# Fitting a nanobody to a Kribbella DUF3168 protein

A small serine, in a loop just past the end of a helix, is where the aromatic rings and an arginine of our starting nanobody converge. It belongs to the target, a DUF3168 domain-containing protein from Kribbella. Every structure and binding change here is a computational prediction, and none has been observed in an experiment.

Target sequence: MTLRVKFPDPRKVALGILRAEPTSTYGATVKFGTVFPEERKQAAQGLPYVRVSVDSRSGFYPVTATAALRVQVWAASEDKAQDLAELLKAVLLSNPGDANQRGCSEGVGPLPATDPESGSPFAYFTAALRLRPTPL

Starting nanobody: DVQLQESGGGLVQAGGSLRLSCAASGSDLSRLVAGWWRQAPGKEREFVARIVLNETRLLADSVKGRFTISIDSAENTLALQMNRLKPEDTAVYYCFALRRSQYWGQGTQVTVSS

Computed backbone of the complex, before any changes:
Amino acid sequence: MTLRVKFPDPRKVALGILRAEPTSTYGATVKFGTVFPEERKQAAQGLPYVRVSVDSRSGFYPVTATAALRVQVWAASEDKAQDLAELLKAVLLSNPGDANQRGCSEGVGPLPATDPESGSPFAYFTAALRLRPTPL
Amino acid sequence: DVQLQESGGGLVQAGGSLRLSCAASGSDLSRLVAGWWRQAPGKEREFVARIVLNETRLLADSVKGRFTISIDSAENTLALQMNRLKPEDTAVYYCFALRRSQYWGQGTQVTVSS
Repeated sequence: MTLRVKFPDPRKVALGILRAEPTSTYGATVKFGTVFPEERKQAAQGLPYVRVSVDSRSGFYPVTATAALRVQVWAASEDKAQDLAELLKAVLLSNPGDANQRGCSEGVGPLPATDPESGSPFAYFTAALRLRPTPL
Repeated sequence: DVQLQESGGGLVQAGGSLRLSCAASGSDLSRLVAGWWRQAPGKEREFVARIVLNETRLLADSVKGRFTISIDSAENTLALQMNRLKPEDTAVYYCFALRRSQYWGQGTQVTVSS
């Protein structure tokens, strides 16, 4: 029997995990997204912003799929961005799993970086998100 | 460099209680994320509980109302109080901490007999 499945959008899955945490976990209200123009406006106001993107995907269809997530964090200072990135990473790595995913494993970071267009500093980390298939 | 050492595992009858401890050195548990995962034979490692900055707690649905997680800041130890234990709680329990990198203890066996 040949299974036909789909894997969920890893960005939406990761955002779901991060947004489910109460504000007290992060110590502040955090804006989450996947696009840069919105992030820049929020960061310029000094409010934390988190962008989730995918560096790569791998696996063996229809059995496995793993996404290399990249999480970028802007905040009021480099130190605050680094602290928030560590908390976001911990939330992803300590998440119990759900219908869409089987957990995250550690990648690199959090590390400091600079936005090449704006010159604004940010922190980033990567994580491998293991996705669950669903039947078509 | 964080080092973690679990203790307090053992054999207990169903309905009983155990308290696991995780002694930490190299970093203050109150300033990071720390928690517990468990692994039963033939199964993947399963999330149990974690605490963020000695403040915000999350417990797996399967243990809510039965397990409590806490940090003793004076002793720099993470504790997991396990009440009303069930045979399905049988596993090796691992302490973890996250401070830039993820650190794990060696694990402690909990066996719940019916």

Residues are numbered sequentially along each chain, with no antibody scheme. That serine is target S94, on a surface of helices and loops with glutamates around it. Each design is built from, and compared with, the best so far, called the reference.

## Design 1: E55->I and R99->K

Problem: What happens if the binder trades an acid in CDR2 for isoleucine and an arginine in CDR3 for lysine?

Solution: Computed binding goes down sharply, and the variant has no reliable pose. Neither original residue holds a steady contact with the target, so lost contacts do not explain this.

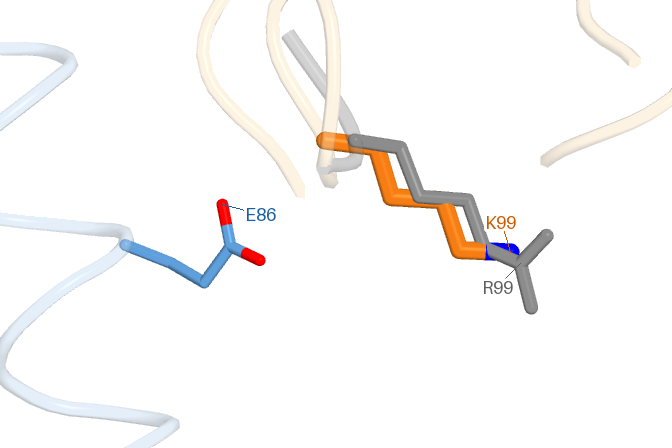
R99->K near target E86, with the old side chain gray, the new one orange and the target blue. Only one of the repeated predictions is pictured each time, with dashes for its possible hydrogen bonds; the text counts only contacts that most of the models share.

## Design 2: L53->S and L98->R

Problem: Can polar side chains replace leucines in CDR2 and CDR3?

Solution: Predicted affinity is far lower. Binder L53 rests on target L87, and binder L98 on target A90, both nonpolar helix residues. Serine and arginine plausibly suit that surface poorly, and the model cannot place the variant confidently.

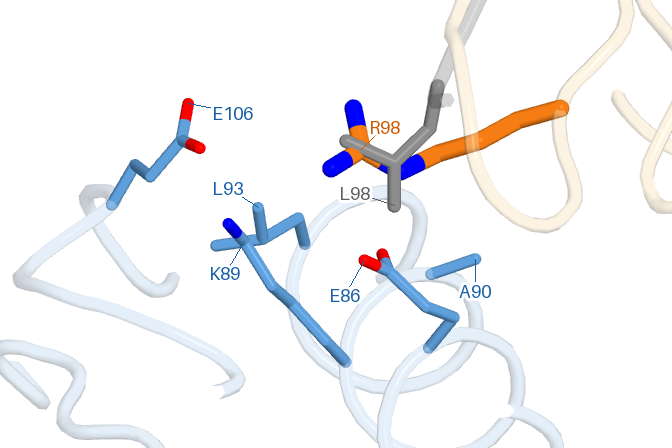
L98->R beside target E86, K89, A90 and L93.

## Design 3: R99->K

Problem: How does this CDR3 substitution, which preserves the positive charge, fare alone?

Solution: It is predicted to weaken binding greatly, leaving the pose uncertain. Binder R99 has no lasting target contact, so the cause is unclear. This substitution could account for design 1 by itself, which leaves E55->I unjudged.

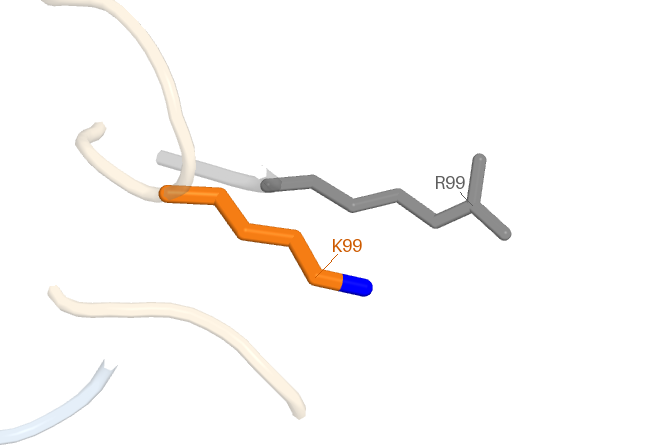
R99->K, with no target residue near enough to draw.

## Design 4: R50->I and L58->K

Problem: Suppose CDR2 loses a positive charge at one position and gains one at another?

Solution: The design is far inferior by the score, with no dependable pose. Binder R50 forms a salt bridge with target E21 and lies against target S94, while binder L58 covers target P96. Isoleucine cannot make that bridge, and lysine brings charge to a nonpolar ring; either could be costly.

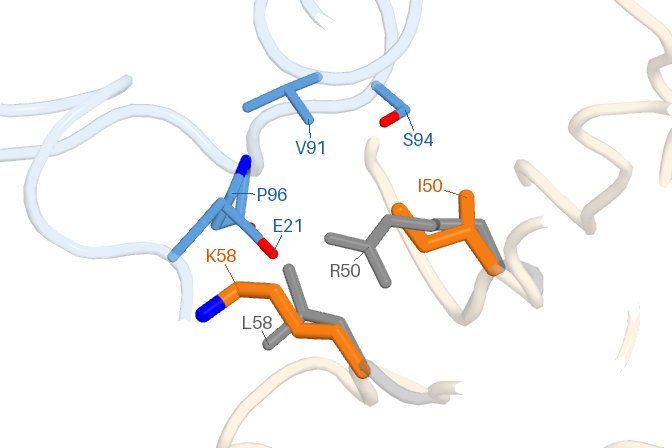
R50->I and L58->K overlaid on the reference pose, with target E21, V91, S94 and P96.

## Design 5: F96->Q and S101->G

Problem: What follows when CDR3 exchanges a ring for an amide and a serine for glycine?

Solution: Computed binding goes down steeply, and no clear pose emerges. Binder F96 presses on target S94, a broad contact that flexible glutamine may not reproduce. Binder S101 has no steady partner, though glycine could loosen the loop.

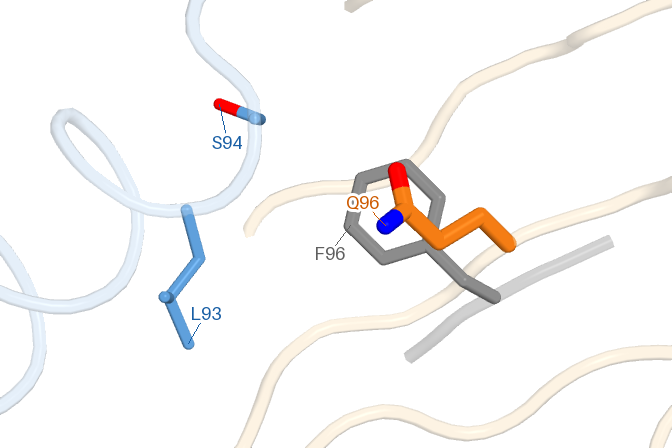
F96->Q beside target L93 and S94.

## Design 6: Q102->K

Problem: Does adding a positive charge late in CDR3 change anything?

Solution: Predicted affinity is much lower, and the placement becomes unreliable. Binder Q102 only grazes target L93 and E106. Lysine might seem a natural partner for that glutamate, but a nearby opposite charge is evidently no guarantee. These faint contacts do not explain so large a loss.

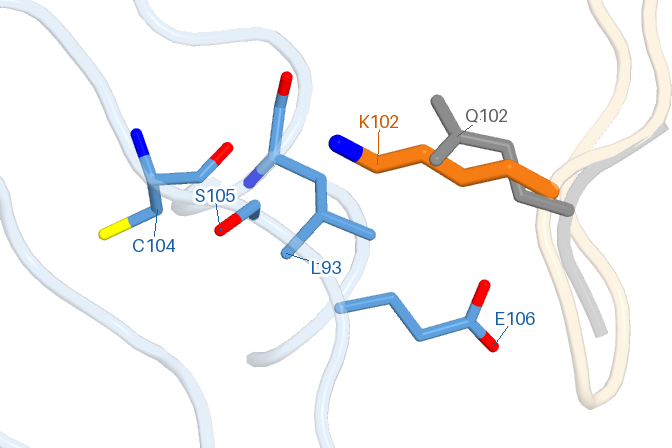
Q102->K overlaid on the reference pose, near target L93, S105 and E106.

## Design 7: R50->H and S101->Y

Problem: How does the binder take a histidine in CDR2 and a tyrosine in CDR3?

Solution: The pair is predicted to weaken binding severely, with no trustworthy pose. Histidine is shorter than arginine and mostly neutral, so it probably cannot keep the salt bridge to target E21. Tyrosine adds bulk where serine has no steady contact, and may share the blame.

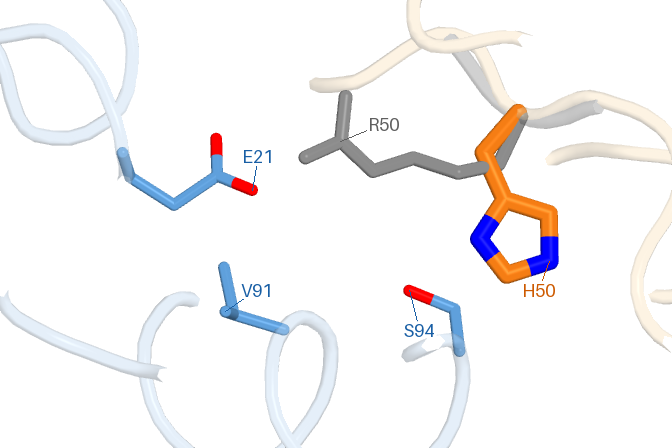
R50->H overlaid on the reference pose, with target E21, V91 and S94.

## Design 8: L98->I and Q102->D

Problem: What if CDR3 receives both a leucine isomer and an acid?

Solution: By the score, this is far inferior, and its pose is unsettled. Isoleucine keeps the nonpolar character of binder L98, which sits on target A90. Aspartate puts negative charge near target E106 and may be repelled, but this design cannot separate the two effects.

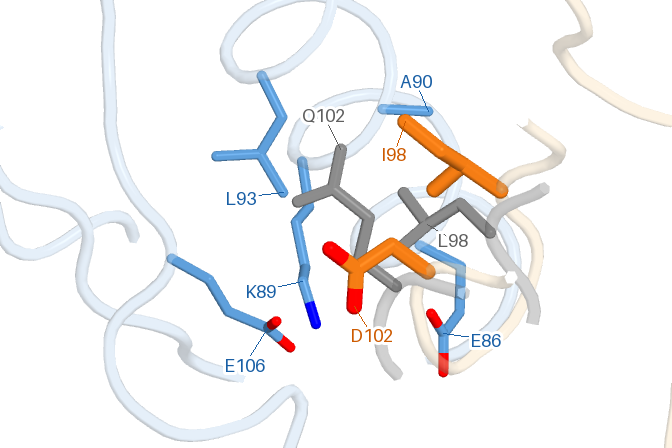
L98->I and Q102->D with target K89, A90, L93 and E106.

## Design 9: V52->I and Q102->L

Problem: Do greasier side chains in CDR2 and CDR3 make a difference?

Solution: Computed binding goes down a long way, without a convincing pose. Binder V52 fits against target T25, where isoleucine may be too large. Leucine removes the amide of binder Q102 near target E106, so that position is again a suspect.

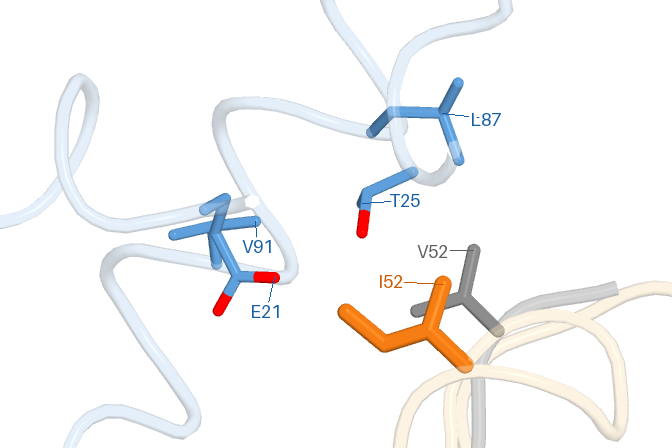
V52->I among target E21, T25, L87 and V91.

## Design 10: V33->I

Problem: What does one extra carbon in CDR1 do?

Solution: Predicted affinity is far lower, and the model finds no firm placement. Binder V33 lies on target A90, whose tiny side chain lets the binder come close to the helix. The likely inference is that there is little room to spare.

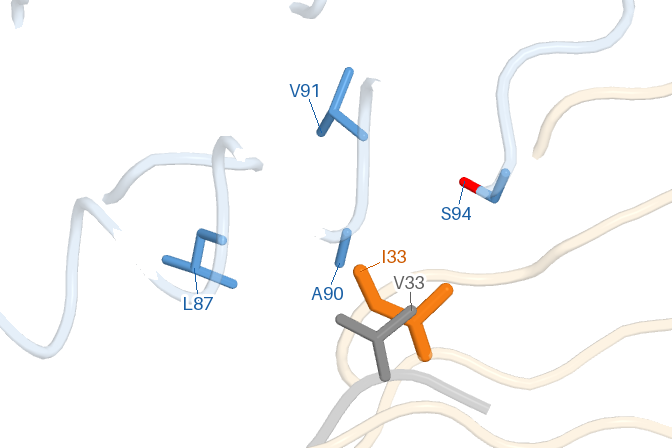
V33->I facing target L87, A90, V91 and S94.

## Design 11: V52->D and S101->D

Problem: How does the binder fare with a new aspartate in both CDR2 and CDR3?

Solution: These are predicted to weaken binding drastically, and the pose is in doubt. Aspartate replaces the nonpolar contact of binder V52 on target T25 with a charge near target E21. The other aspartate, at a position without steady contacts, adds more negative charge facing a glutamate-rich site.

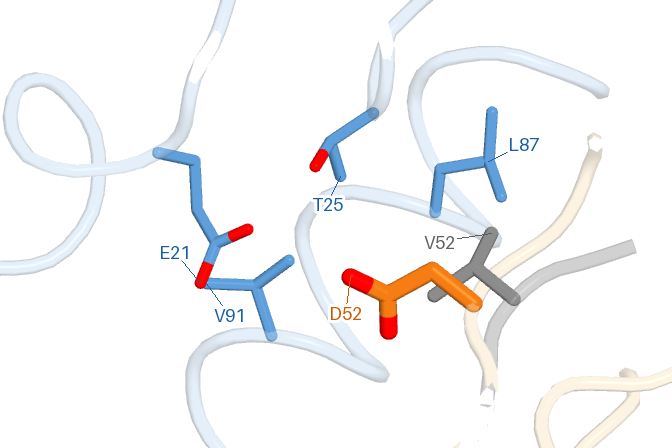
V52->D overlaid on the reference pose, with target E21, T25, L87 and V91.

## Design 12: L53->N and S101->G

Problem: Can asparagine stand in for a similarly shaped CDR2 leucine, alongside a CDR3 glycine?

Solution: The result is much inferior by the score and has no reliable pose. A polar amide is probably a poor substitute for binder L53 against target L87. Glycine removes no steady contact, but its effect is not isolated.

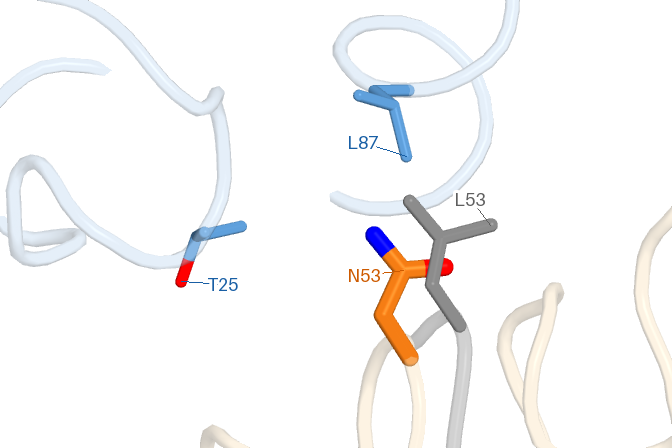
L53->N beside target T25 and L87.

## Design 13: L58->F and R100->Y

Problem: What comes of placing aromatic rings in CDR2 and CDR3?

Solution: Computed binding goes down heavily, with no clear placement. Binder R100 makes a salt bridge with target E86 and a backbone hydrogen bond to target K89; tyrosine cannot supply the charge. Phenylalanine may also fit target P96 differently from binder L58.

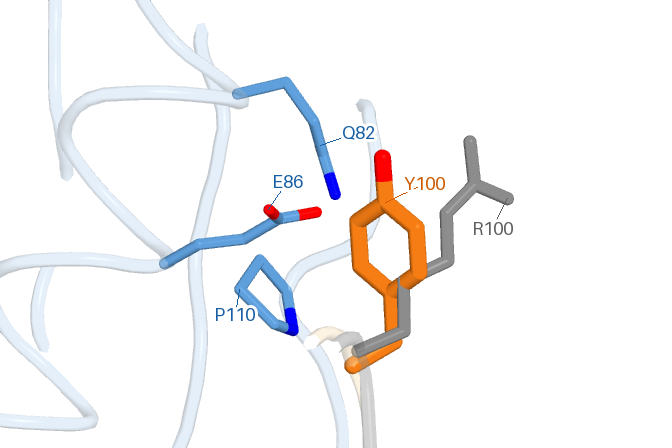
R100->Y overlaid on the reference pose, with target Q82, E86 and P110.

## Design 14: L98->I

Problem: How does this CDR3 substitution behave on its own?

Solution: Predicted affinity is far higher, and this design becomes the reference. Binder I98 keeps the contact with target A90 and also reaches target L93. Binder Q102 now settles against L93 and makes a backbone hydrogen bond to target E106. Branching nearer the backbone plausibly seats the loop better on the helix. By comparison, Q102->D looks responsible for the loss in design 8.

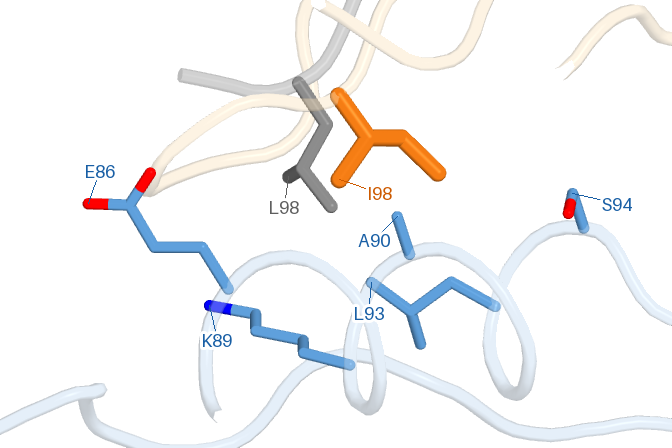
L98->I with target K89, A90, L93 and S94.

## Design 15: R50->Y and S101->G

Problem: With I98 in place, what do a CDR2 tyrosine and a CDR3 glycine bring?

Solution: They are predicted to weaken binding greatly, and no dependable pose remains. Binder R50 now hydrogen-bonds to target S94 as well as bridging to target E21, a combination neutral tyrosine cannot match. Binder S101 only brushes target K89 and E106, yet glycine may contribute too.

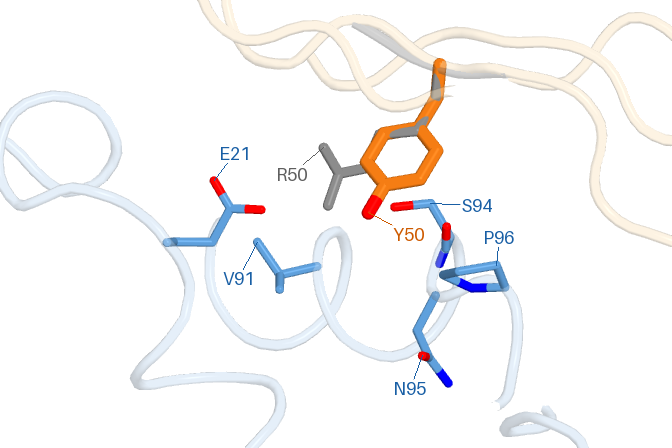
R50->Y overlaid on the reference pose, with target E21, S94, N95 and P96.

## Design 16: A34->V and E55->I

Problem: What happens with branched nonpolar residues in CDR1 and CDR2?

Solution: Computed binding goes up, and both substitutions join the reference. Binder E55 only skims target S24, whereas I55 nestles against it. Neither alanine nor valine at binder position 34 has a steady target contact, so any effect there is probably indirect.

Elsewhere, binder F47 gains contact with target N95, and binder T56 hydrogen-bonds to target E21. Binder R50 trades packing on target S94 for a hydrogen bond to its backbone, while binder Q102 loses its backbone bond to target E106. Removing an acid near E21 may help, but neither substitution can take sole credit.

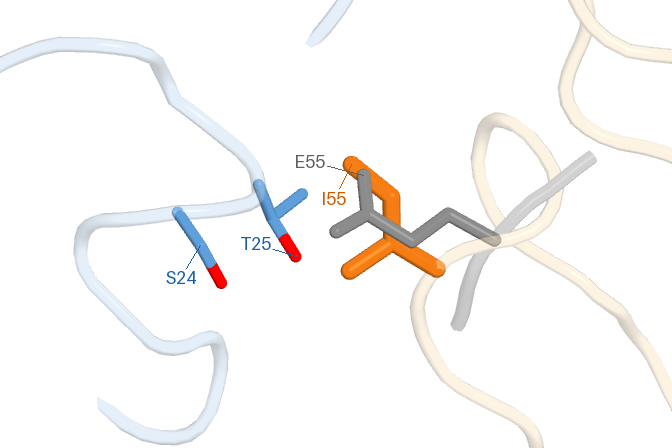
E55->I beside target S24 and T25.

## Design 17: L53->G and I98->W

Problem: What if a CDR2 side chain disappears while one in CDR3 grows?

Solution: This design is far inferior by the score, and its pose is uncertain. Glycine leaves nothing to cover target L87. Tryptophan may be too bulky for the space over target A90 that binder I98 fills.

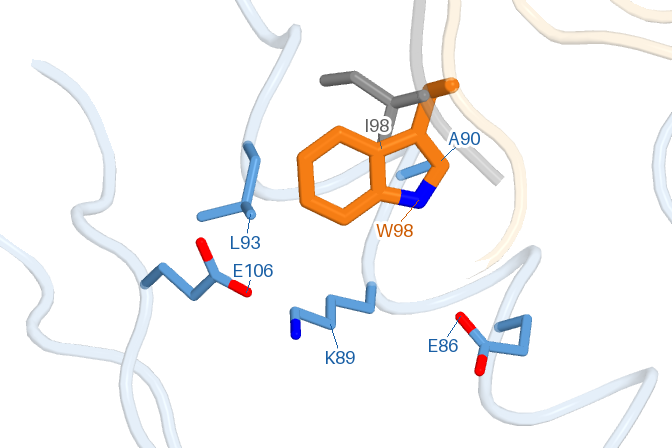
I98->W with target E86, K89, A90 and L93.

## Design 18: R50->T and V52->A

Problem: Can CDR2 manage with two shorter side chains?

Solution: Predicted affinity is much lower, with no convincing pose. Threonine lacks the reach and charge with which binder R50 links target E21 and S94. Alanine probably leaves a gap at target T25.

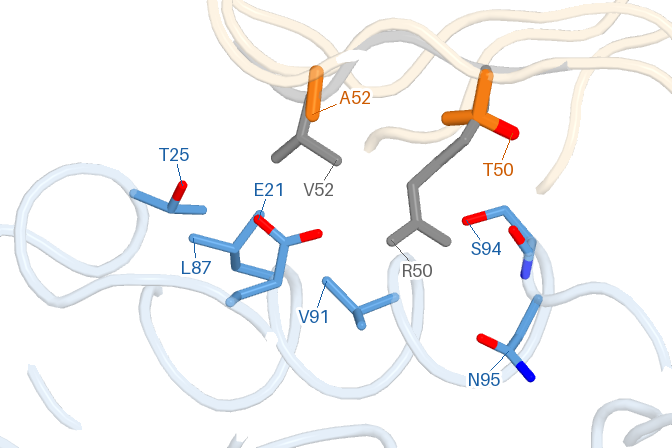
R50->T and V52->A overlaid on the reference pose, with target E21, T25, V91 and S94.

## What this target wants

The best is design 16, carrying A34->V, E55->I and L98->I. Its predicted affinity is far higher than that of the starting nanobody, and its modelled interface is confident.

Final nanobody: DVQLQESGGGLVQAGGSLRLSCAASGSDLSRLVVGWWRQAPGKEREFVARIVLNITRLLADSVKGRFTISIDSAENTLALQMNRLKPEDTAVYYCFAIRRSQYWGQGTQVTVSS

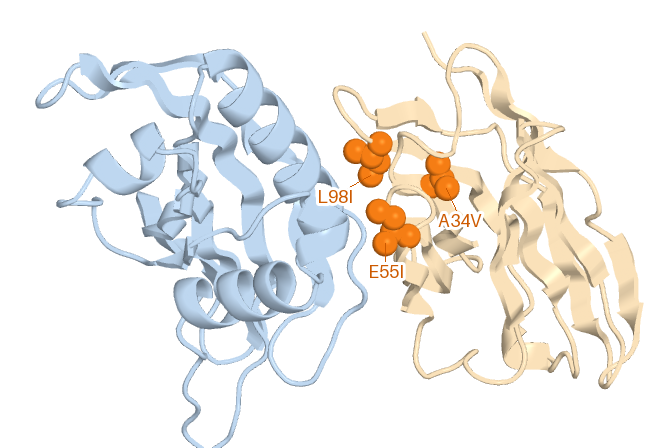
The final complex, with the target pale blue, the binder pale orange and the changed side chains as orange spheres.

The predictions favor closely fitted nonpolar side chains on the target's helices: binder V33 and I98 on A90, V52 on T25, L53 on L87 and I55 on S24. At the target's S94 to P96 loop, they favor keeping the binder's F47 and F96 rings and its L58.

Polar partners complete the fit. Binder R50 links target E21 and S94, and binder T56 also hydrogen-bonds to E21. Binder Q102 ends with a hydrogen bond to target E106, while binder R100 rests against target E86, its starting salt bridge no longer evident.

The predictions argue against replacing binder R50, putting polar residues on the nonpolar patch, or adding acids near the target's glutamates, though that evidence comes from paired substitutions. The firmest warnings are V33->I, R99->K and Q102->K, each predicted to weaken binding greatly on its own. On this surface, even a conservative substitution needs its own test.